The starting design is a nanobody modelled against an NAD(P)H-dependent FMN reductase from Propionibacteriaceae, where it sits mainly on loops. Every structure and binding outcome here comes from computation, not experiment.

Target: MAIKLIVTSTRPRRNGVDIAAAVAPLIAQGAGCDVEIVDLREVALPFLDEPEMPAMGKYTEPSTQAWSEVVKPADAVVFLTPEYNGGYTAAAKNAIDTLFHEWDGKVAAVVGYGWGGAGRAVPQLETIMGNVKMNVLEGPVLMSFGEHMTDEGLSVEPMVAGYGAELTALGKRINQAIELRPEMQAA

Starting nanobody: QVQLVESGGGLVQAGGSLRLSCAASGFTVSDYYMAWFRRAPGKEREFVAYIAPGSDSTEYTDSVKGRFTISRDHAKNTVSLQMNSLRPEDTAVYYCAKIEDSGGADDFYWGQGTRVTVSA

This is the structural model for those sequences.
């Protein structure tokens, strides 16, 4: 069972890497398996540059092919998103747009963070994820900065720890959703 | 230019009330997360409350829940903090903040602050 936690922020001074490091073990605890962190800054996708529609599955660009090889073997993906300008990140949209068939039926969840836990960004991202036919789990985890943001920056580990029960429960729901897929039941 | 001007601070007895106001210019308060922070003597500036753009949903630090109310007035371009049942531990300089949402909400524009002193 392969769960990938996708860091969708890419700016140099982002919080997403530290947040993912704190979130991954809690999801892993609930899911009963390791969670791999996938950093979109390191994946470094160009804007979609395939000559054919991704829906045709005729990928020619090495970056597209590499991204497909990351996503295809994942049983579940978890998007970790801030809220930028009231929405999700351009990197997240581009990562989703680059592929098509790899998303169909894939178990998917969102973890948001920010002053309202990315409460505006998360529903928008969920809509896009559903349009490419991901199996989007209800009940995203929305982590609010609140008292954890000070002059000195975000206190990541205390913030994430406050959502430990929700993140562990999300891991359990991811495992359950993977086990209910037809191919898993036939195995 | 972004400017935030707090007012309404003062000396009040424990159990009393104050209403702080933050007049904003250079941006529309309804488009951003707006917050109140406070700095007690010898302490770091701590979060008090925020109000979200659009939905006006709010969050408060635990020590002020049920006593403080953040609100905004779009027509006046102001944010307010109604503080009831004040306690001596609420003594602080209170700062209005605009939260910059372009890069993960870790930048603030601060006002100059308004002093609140709560006497026993």
């Amino acid at each position: 069972m392969a769960i990938k936690l996708i860091v969708t922020s890419t700016r140099p001074r982002r919080n997403g890497v530290d947040i993912a490091a704190a979130v991954a073990p809690l999801i892993a605890q609930g899911a009963g398996c390791d969670v791999e962190i996938v950093d979109l800054r390191e994946v470094a996708l160009p804007f979609l540059d395939e000559p054919e529609m991704p829906a045709m599955g005729k990928y020619t660009e090495p970056s597209t092919q590499a991204w497909s090889e990351v996503v295809k073997p994942a049983d579940a993906v978890v998007f970790l998103t801030p809220e930028y300008n009231g929405g999700y990140t351009a990197a997240a949209k581009n990562a989703i747009d680059t592929l098509f068939h790899e998303w169909d039926g894939k178990v998917a969840a969102v973890v948001g963070y920010g002053w309202g836990g990315a409460g505006r960004a998360v529903p928008q991202l969920e809509t896009i994820m559903g349009n490419v036919k991901m199996n989007v789990l209800e009940g995203p985890v929305l982590m609010s900065f609140g008292e954890h943001m000070t002059d000195e920056g975000l206190s990541v580990e205390p913030m994430v720890a406050g959502y430990g029960a929700e993140l562990t429960a999300l891991g359990k729901r991811i495992n359950q959703a993977i086990e209910l897929r037809p191919e898993m039941q036939a195995a | 230019q972004v400017q935030l001007v707090e007012s309404g601070g003062g000396l009040v007895q424990a159990g009393g009330s104050l209403r702080l106001s933050c007049a904003a210019s250079g941006f529309t308060v309804s488009d951003y997360y707006m917050a109140w922070f406070r700095r007690a003597p010898g302490k770091e500036r701590e979060f008090v409350a925020y109000i979200a753009p659009g939905s006006d949903s709010t969050e408060y630090t635990d020590s002020v829940k049920g006593r403080f109310t953040i609100s905004r007035d779009h027509a006046k371009n102001t944010v307010s903090l109604q503080m009831n049942s004040l306690r001596p531990e609420d003594t602080a300089v209170y700062y209005c903040a605009k939260i910059e949402d372009s890069g993960g909400a870790d930048d603030f524009y601060w006002g100059q602050g308004t002093r609140v002193t709560v006497s026993a």

Numbering runs sequentially along each chain, without an antibody scheme. The target's Trp115 is the hub, surrounded by the binder's Tyr33 in CDR1, Phe37 and Phe47 in the framework, Tyr50 in CDR2, and Ile99, Ala105 and Phe108 in CDR3. Framework Arg39 and Arg45 form salt bridges with target Asp151. Each round mutates the template, meaning the best binder so far.

## Round 1

What is the binding outcome of asparagine in place of Gly104 and proline in place of Ala105?

Result: A predicted improvement, and both mutations enter the template. Asn104 hydrogen-bonds to target Arg13, where glycine had little contact. Position 105 leaves target Trp115 and Phe145 for Met149, Asp151 and Gly153. Both mutations may stiffen CDR3, but the pose also shifts, obscuring the cause.

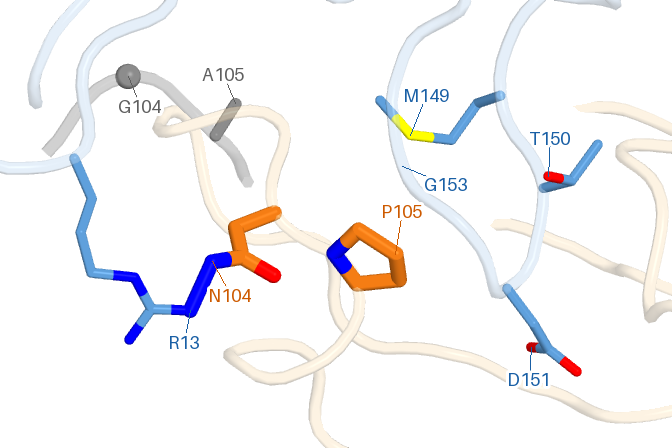
Asparagine in place of Gly104 and proline in place of Ala105 (old gray, new orange), with target Arg13, Met149 and Asp151 in blue. The close-ups each come from a single predicted structure, whose polar contacts are dashed; some don't hold up in repeat predictions, and the text doesn't count them.

## Round 2

Does binding get better or worse with phenylalanine in place of Tyr33 and alanine in place of Gly103?

Result: Better, the model predicts, and both are kept. Ala103 rests against target Phe145 and Leu154, which glycine only brushed, so its methyl plausibly adds hydrophobic contact. Phe33 gives up a hydrogen bond to target Trp115 but packs against it and Gly116.

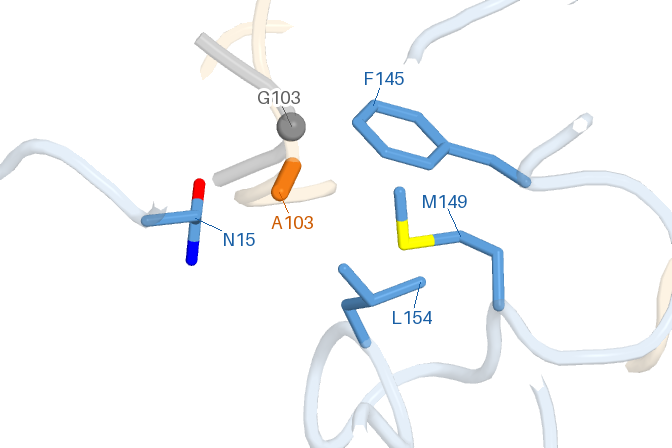
Alanine in place of Gly103, with target Phe145, Met149 and Leu154.

## Round 3

How do asparagine in place of Tyr50, alanine in place of Ser102 and threonine in place of Pro105 alter the interaction?

Result: The predicted interaction is enhanced, and all three carry forward. Thr105 lies against the target's hydrophobic Phe145, Met149 and Leu154, while binder Ala103 moves to target Tyr84. Ala102 adds packing on target Glu83, and both it and binder Asn104 make backbone hydrogen bonds to target Trp115, which Asn50 still touches. CDR3 seems better seated, though no single mutation can take the credit.

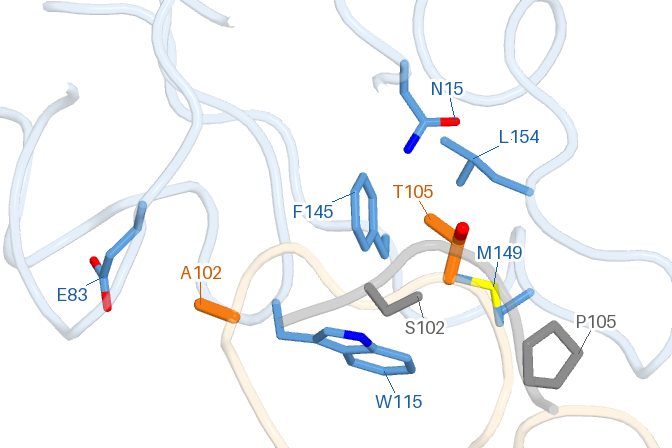
Threonine in place of Pro105 and alanine in place of Ser102, with target Glu83, Trp115, Phe145 and Leu154.

## Round 4

Is the variant with leucine in place of Ile99 and glutamate in place of Asp101 stronger or weaker than the template?

Result: Weaker, by prediction, so the template stays. Leu99 still meets target Trp115. The longer Glu101 trades a hydrogen bond to the target's Asn85 backbone for a salt bridge with Arg120, but approaches target Glu83, which may repel it.

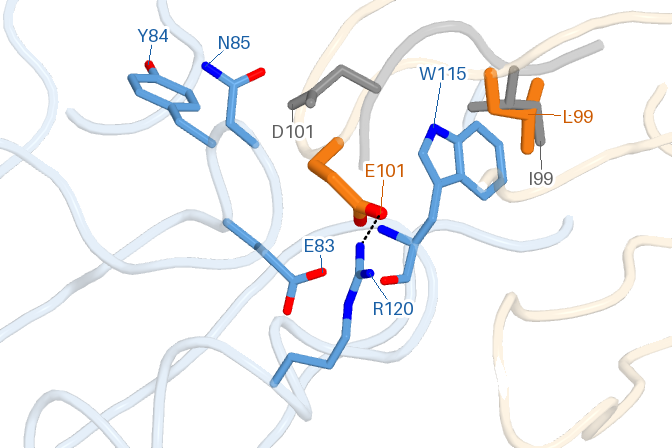
Glutamate in place of Asp101 and leucine in place of Ile99, with target Glu83, Trp115 and Arg120.

## Round 5

What happens to binding with proline in place of Thr105 and arginine in place of Asp106?

Result: A predicted reduction. Pro105 keeps threonine's packing partners. Arg106 reaches the target backbone at Asp151 and Glu152, but the charge reversal removes the salt bridge to target Arg13, a possible cause.

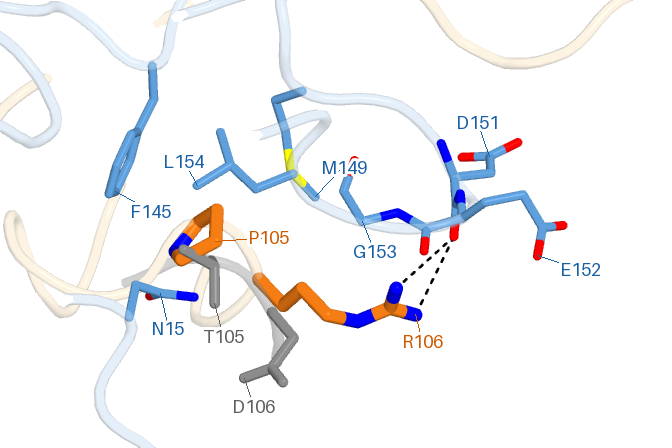
Proline in place of Thr105 and arginine in place of Asp106, with target Phe145, Met149 and Asp151.

## Round 6

Is binding better or worse with tyrosine in place of Asn50 and glycine in place of Asn104?

Result: Much worse, as computed. Both restored residues keep their contacts with target Trp115, and Tyr50 adds a hydrogen bond to target Gly116. Binder Asp101 loses its bond to target Asn85, but the contacts hardly explain so large a drop.

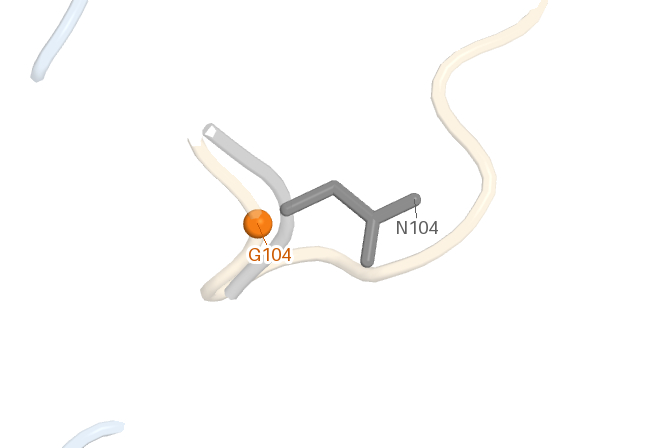
Glycine in place of Asn104, with no target residue near enough to draw.

## Round 7

How does the interaction respond to threonine in place of Glu59, arginine in place of Ala102 and leucine in place of Phe108?

Result: The modelled interaction is greatly diminished. In CDR2, position 59 loses its hydrogen bond to target Ser144. Arg102, perhaps too bulky, gives up alanine's hold on target Glu83 and Trp115, and Leu108 no longer reaches target Met149. The pose shifts as well.

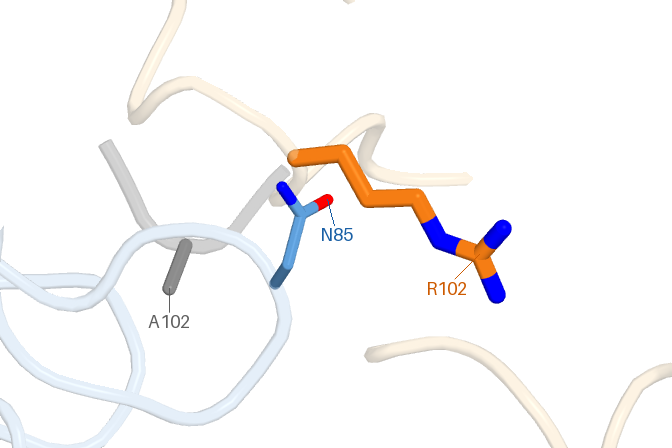
Arginine in place of Ala102, with target Asn85.

## Round 8

Do valine in place of Phe33 and leucine in place of Phe108 make a stronger or weaker binder?

Result: Far weaker, in the prediction. Both still touch target Trp115, but Val33 loses target Gly116 and Leu108 loses target Met149. Aromatic rings probably cover this surface better than smaller aliphatic groups do.

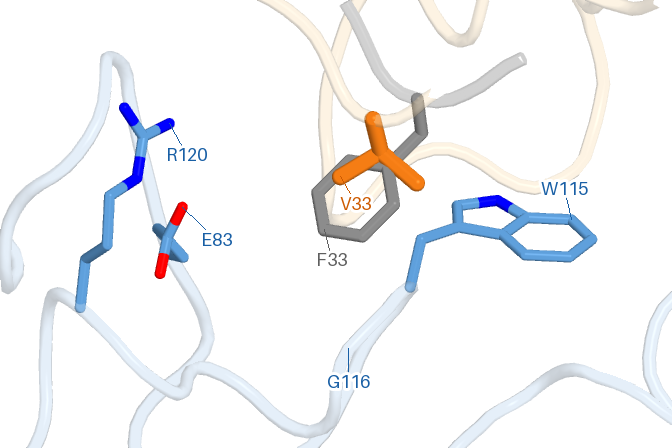
Valine in place of Phe33, with target Trp115 and Gly116.

## Round 9

What is the outcome of glutamate in place of Thr105 and tyrosine in place of Asp106?

Result: A large reduction in predicted binding. Glu105 gains hydrogen bonds to target Asn15, Tyr84 and Tyr113 but leaves Met149 and Leu154. Tyr106 makes only a hydrogen bond to target Arg13, where aspartate made a salt bridge. The new bonds may not repay the cost of taking a carboxylate out of water.

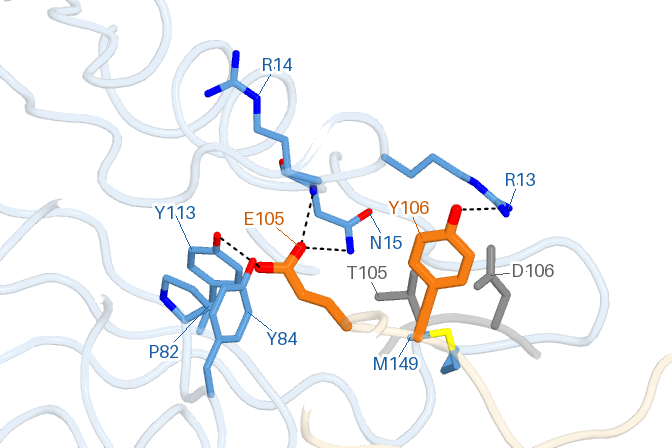
Glutamate in place of Thr105 and tyrosine in place of Asp106, with target Arg13, Asn15, Tyr84 and Tyr113.

## Round 10

Does binding get worse or better with leucine in place of Ala103 and histidine in place of Thr105?

Result: Much worse, the model suggests. Leu103 keeps target Tyr84 and adds Arg11, but His105 only grazes target Met149 and loses Phe145 and Leu154. Its ring may not fit where threonine sits.

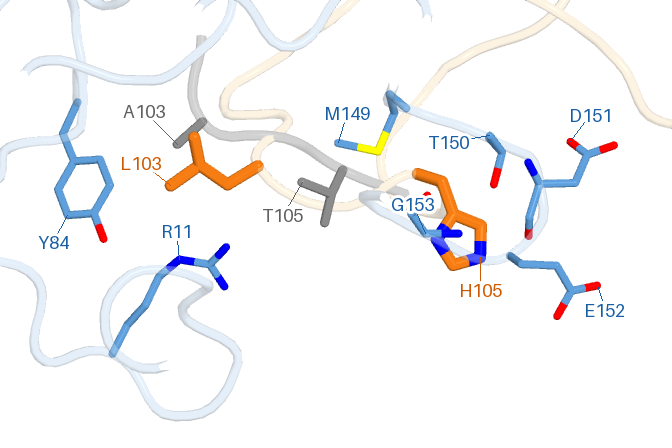
Histidine in place of Thr105 and leucine in place of Ala103, with target Arg11, Tyr84 and Met149.

## Round 11

How do tryptophan in place of Phe33 and leucine in place of both Asp101 and Asp107 alter the interaction?

Result: The computed interaction is sharply diminished. Trp33 keeps the same partners, and position 107 has little contact either way. Leu101 packs against target Trp115, but its side chain cannot hydrogen-bond to target Asn85. Framework Phe37 also loses target Trp115 and Met149, which may add to the cost.

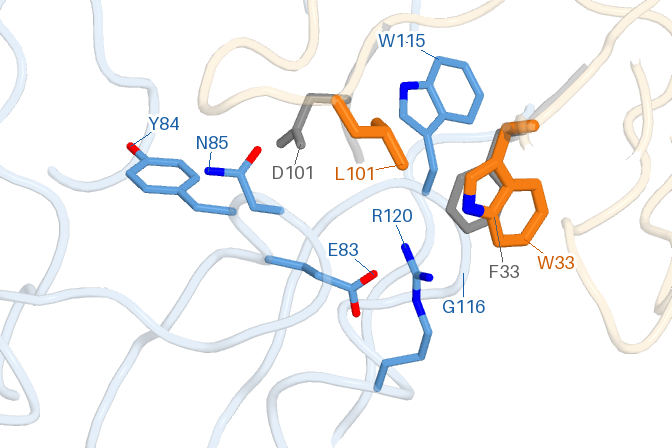
Tryptophan in place of Phe33 and leucine in place of Asp101, with target Asn85, Trp115 and Gly116.

## Round 12

Is the binder stronger or weaker with valine in place of Asn104 and phenylalanine in place of Thr105?

Result: Weaker, as modelled. Val104 loses the backbone hydrogen bond to target Trp115. Phe105 keeps target Met149 but exchanges Phe145 and Leu154 for Thr150 and Asp151, suggesting that hydrophobicity alone does not secure this patch.

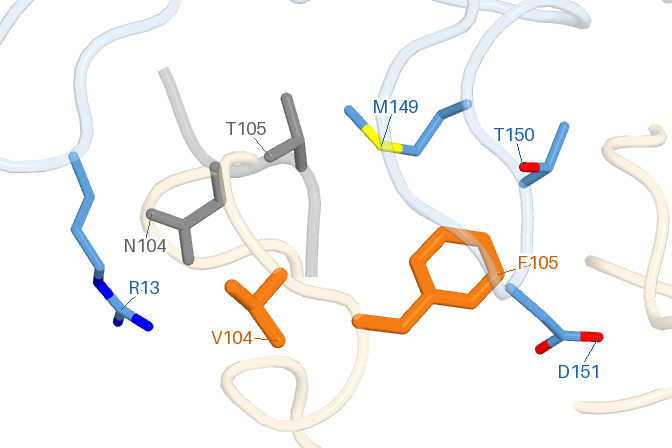
Phenylalanine in place of Thr105 and valine in place of Asn104, with target Arg13, Met149 and Asp151.

## Round 13

What follows from threonine in place of Pro53, tyrosine in place of Ile99 and serine in place of Asn104?

Result: A reduction in computed binding. Position 53 in CDR2 still only skims target Arg120, while Tyr99 and Ser104 preserve the contacts with target Trp115. Binder Phe33 slips off target Gly116, but no clear cause emerges.

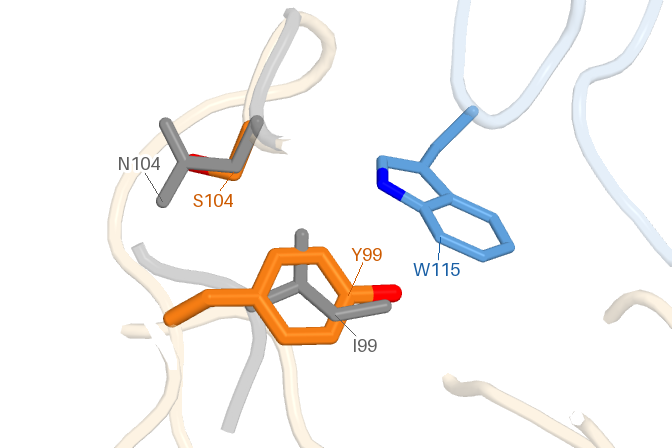
Serine in place of Asn104 and tyrosine in place of Ile99, with target Trp115.

## Round 14

Is binding worse or better with aspartate in place of Pro53 and tyrosine in place of Asp101?

Result: Far worse, by prediction. Asp53 gains a salt bridge with target Arg120, while Tyr101 loses the hydrogen bond to target Asn85 and makes only glancing contact. The new charge pair apparently cannot offset that loss, or the loss of proline's rigidity.

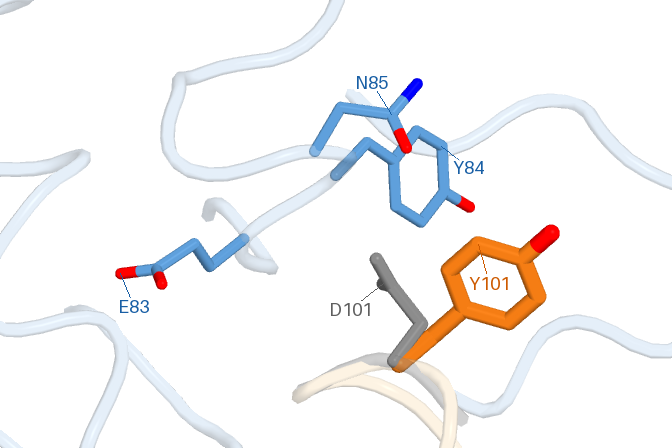
Tyrosine in place of Asp101, with target Glu83, Tyr84 and Asn85.

## Round 15

How is the interaction altered by leucine in place of Asp101 and serine in place of Asn104?

Result: It is predicted to diminish. Leu101 moves from target Asn85 to Tyr84, and Ser104 from target Trp115 to Asp151. Each trades a hydrogen bond for packing, which may anchor CDR3 less precisely.

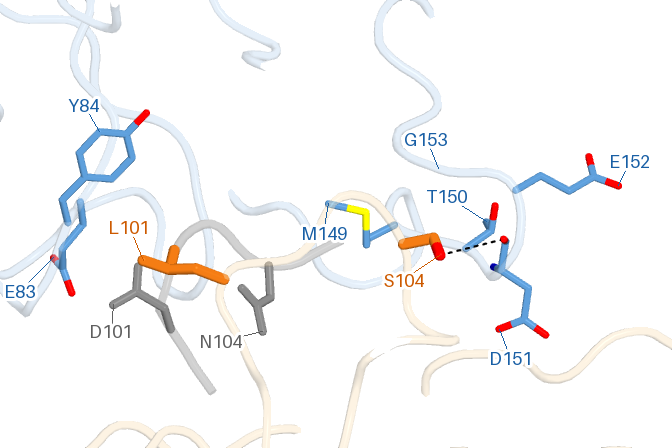
Serine in place of Asn104 and leucine in place of Asp101, with target Tyr84 and Asp151.

## Round 16

Is the variant with glycine in place of Ala102 and alanine in place of Thr105 stronger or weaker than the template?

Result: Weaker, the computation indicates. The pose shifts, Gly102 lets go of target Glu83 and Trp115, and Ala105 loses target Phe145 and Leu154. These residues may be too small to hold the loop in place.

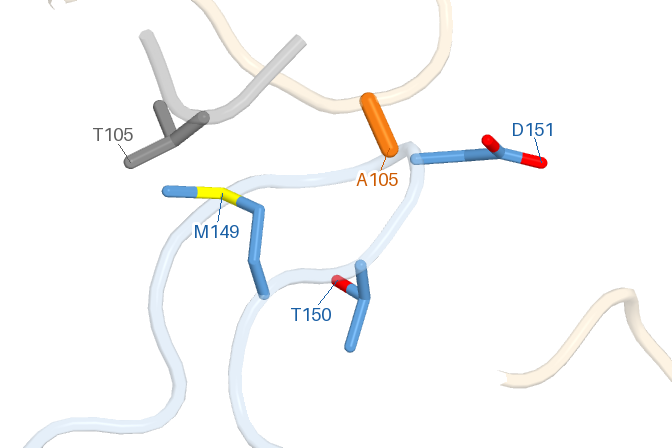
Alanine in place of Thr105, with target Met149, Thr150 and Asp151.

## What the predictions favor

The best design is the template from round 3, which carries the mutations accumulated over the first three rounds and is predicted to bind far better than the start.

Final nanobody: QVQLVESGGGLVQAGGSLRLSCAASGFTVSDYFMAWFRRAPGKEREFVANIAPGSDSTEYTDSVKGRFTISRDHAKNTVSLQMNSLRPEDTAVYYCAKIEDAANTDDFYWGQGTRVTVSA

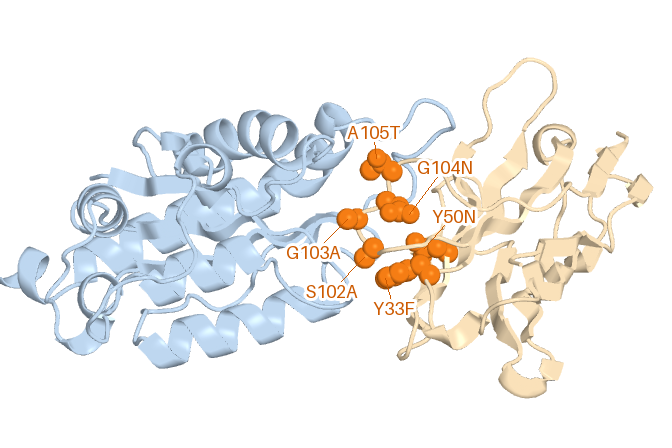
The final complex, with the target pale blue, the binder pale orange and side chains that differ from the start as orange spheres.

The predictions favor enclosing target Trp115 with the binder's Phe33, Phe37, Phe47, Asn50, Ile99 and Phe108, backed by main-chain hydrogen bonds from Ala102 and Asn104. They favor compact CDR3 side chains: alanine at 102 and 103 against target Glu83 and Tyr84, and threonine at 105 against target Phe145, Met149 and Leu154. Polar anchors surround this core, linking binder Arg45, Glu59, Asp101 and Asp106 to target Asp151, Ser144, Asn85 and Arg13, respectively.

Because the mutations come in groups, each positional preference is an inference. With that caution, the predictions argue against smaller aliphatic residues at binder positions 33 and 108, bulk at 102 or 105, glycine at 102 through 104, and replacing Asp101 or Asp106, even when the exchange brings new contacts.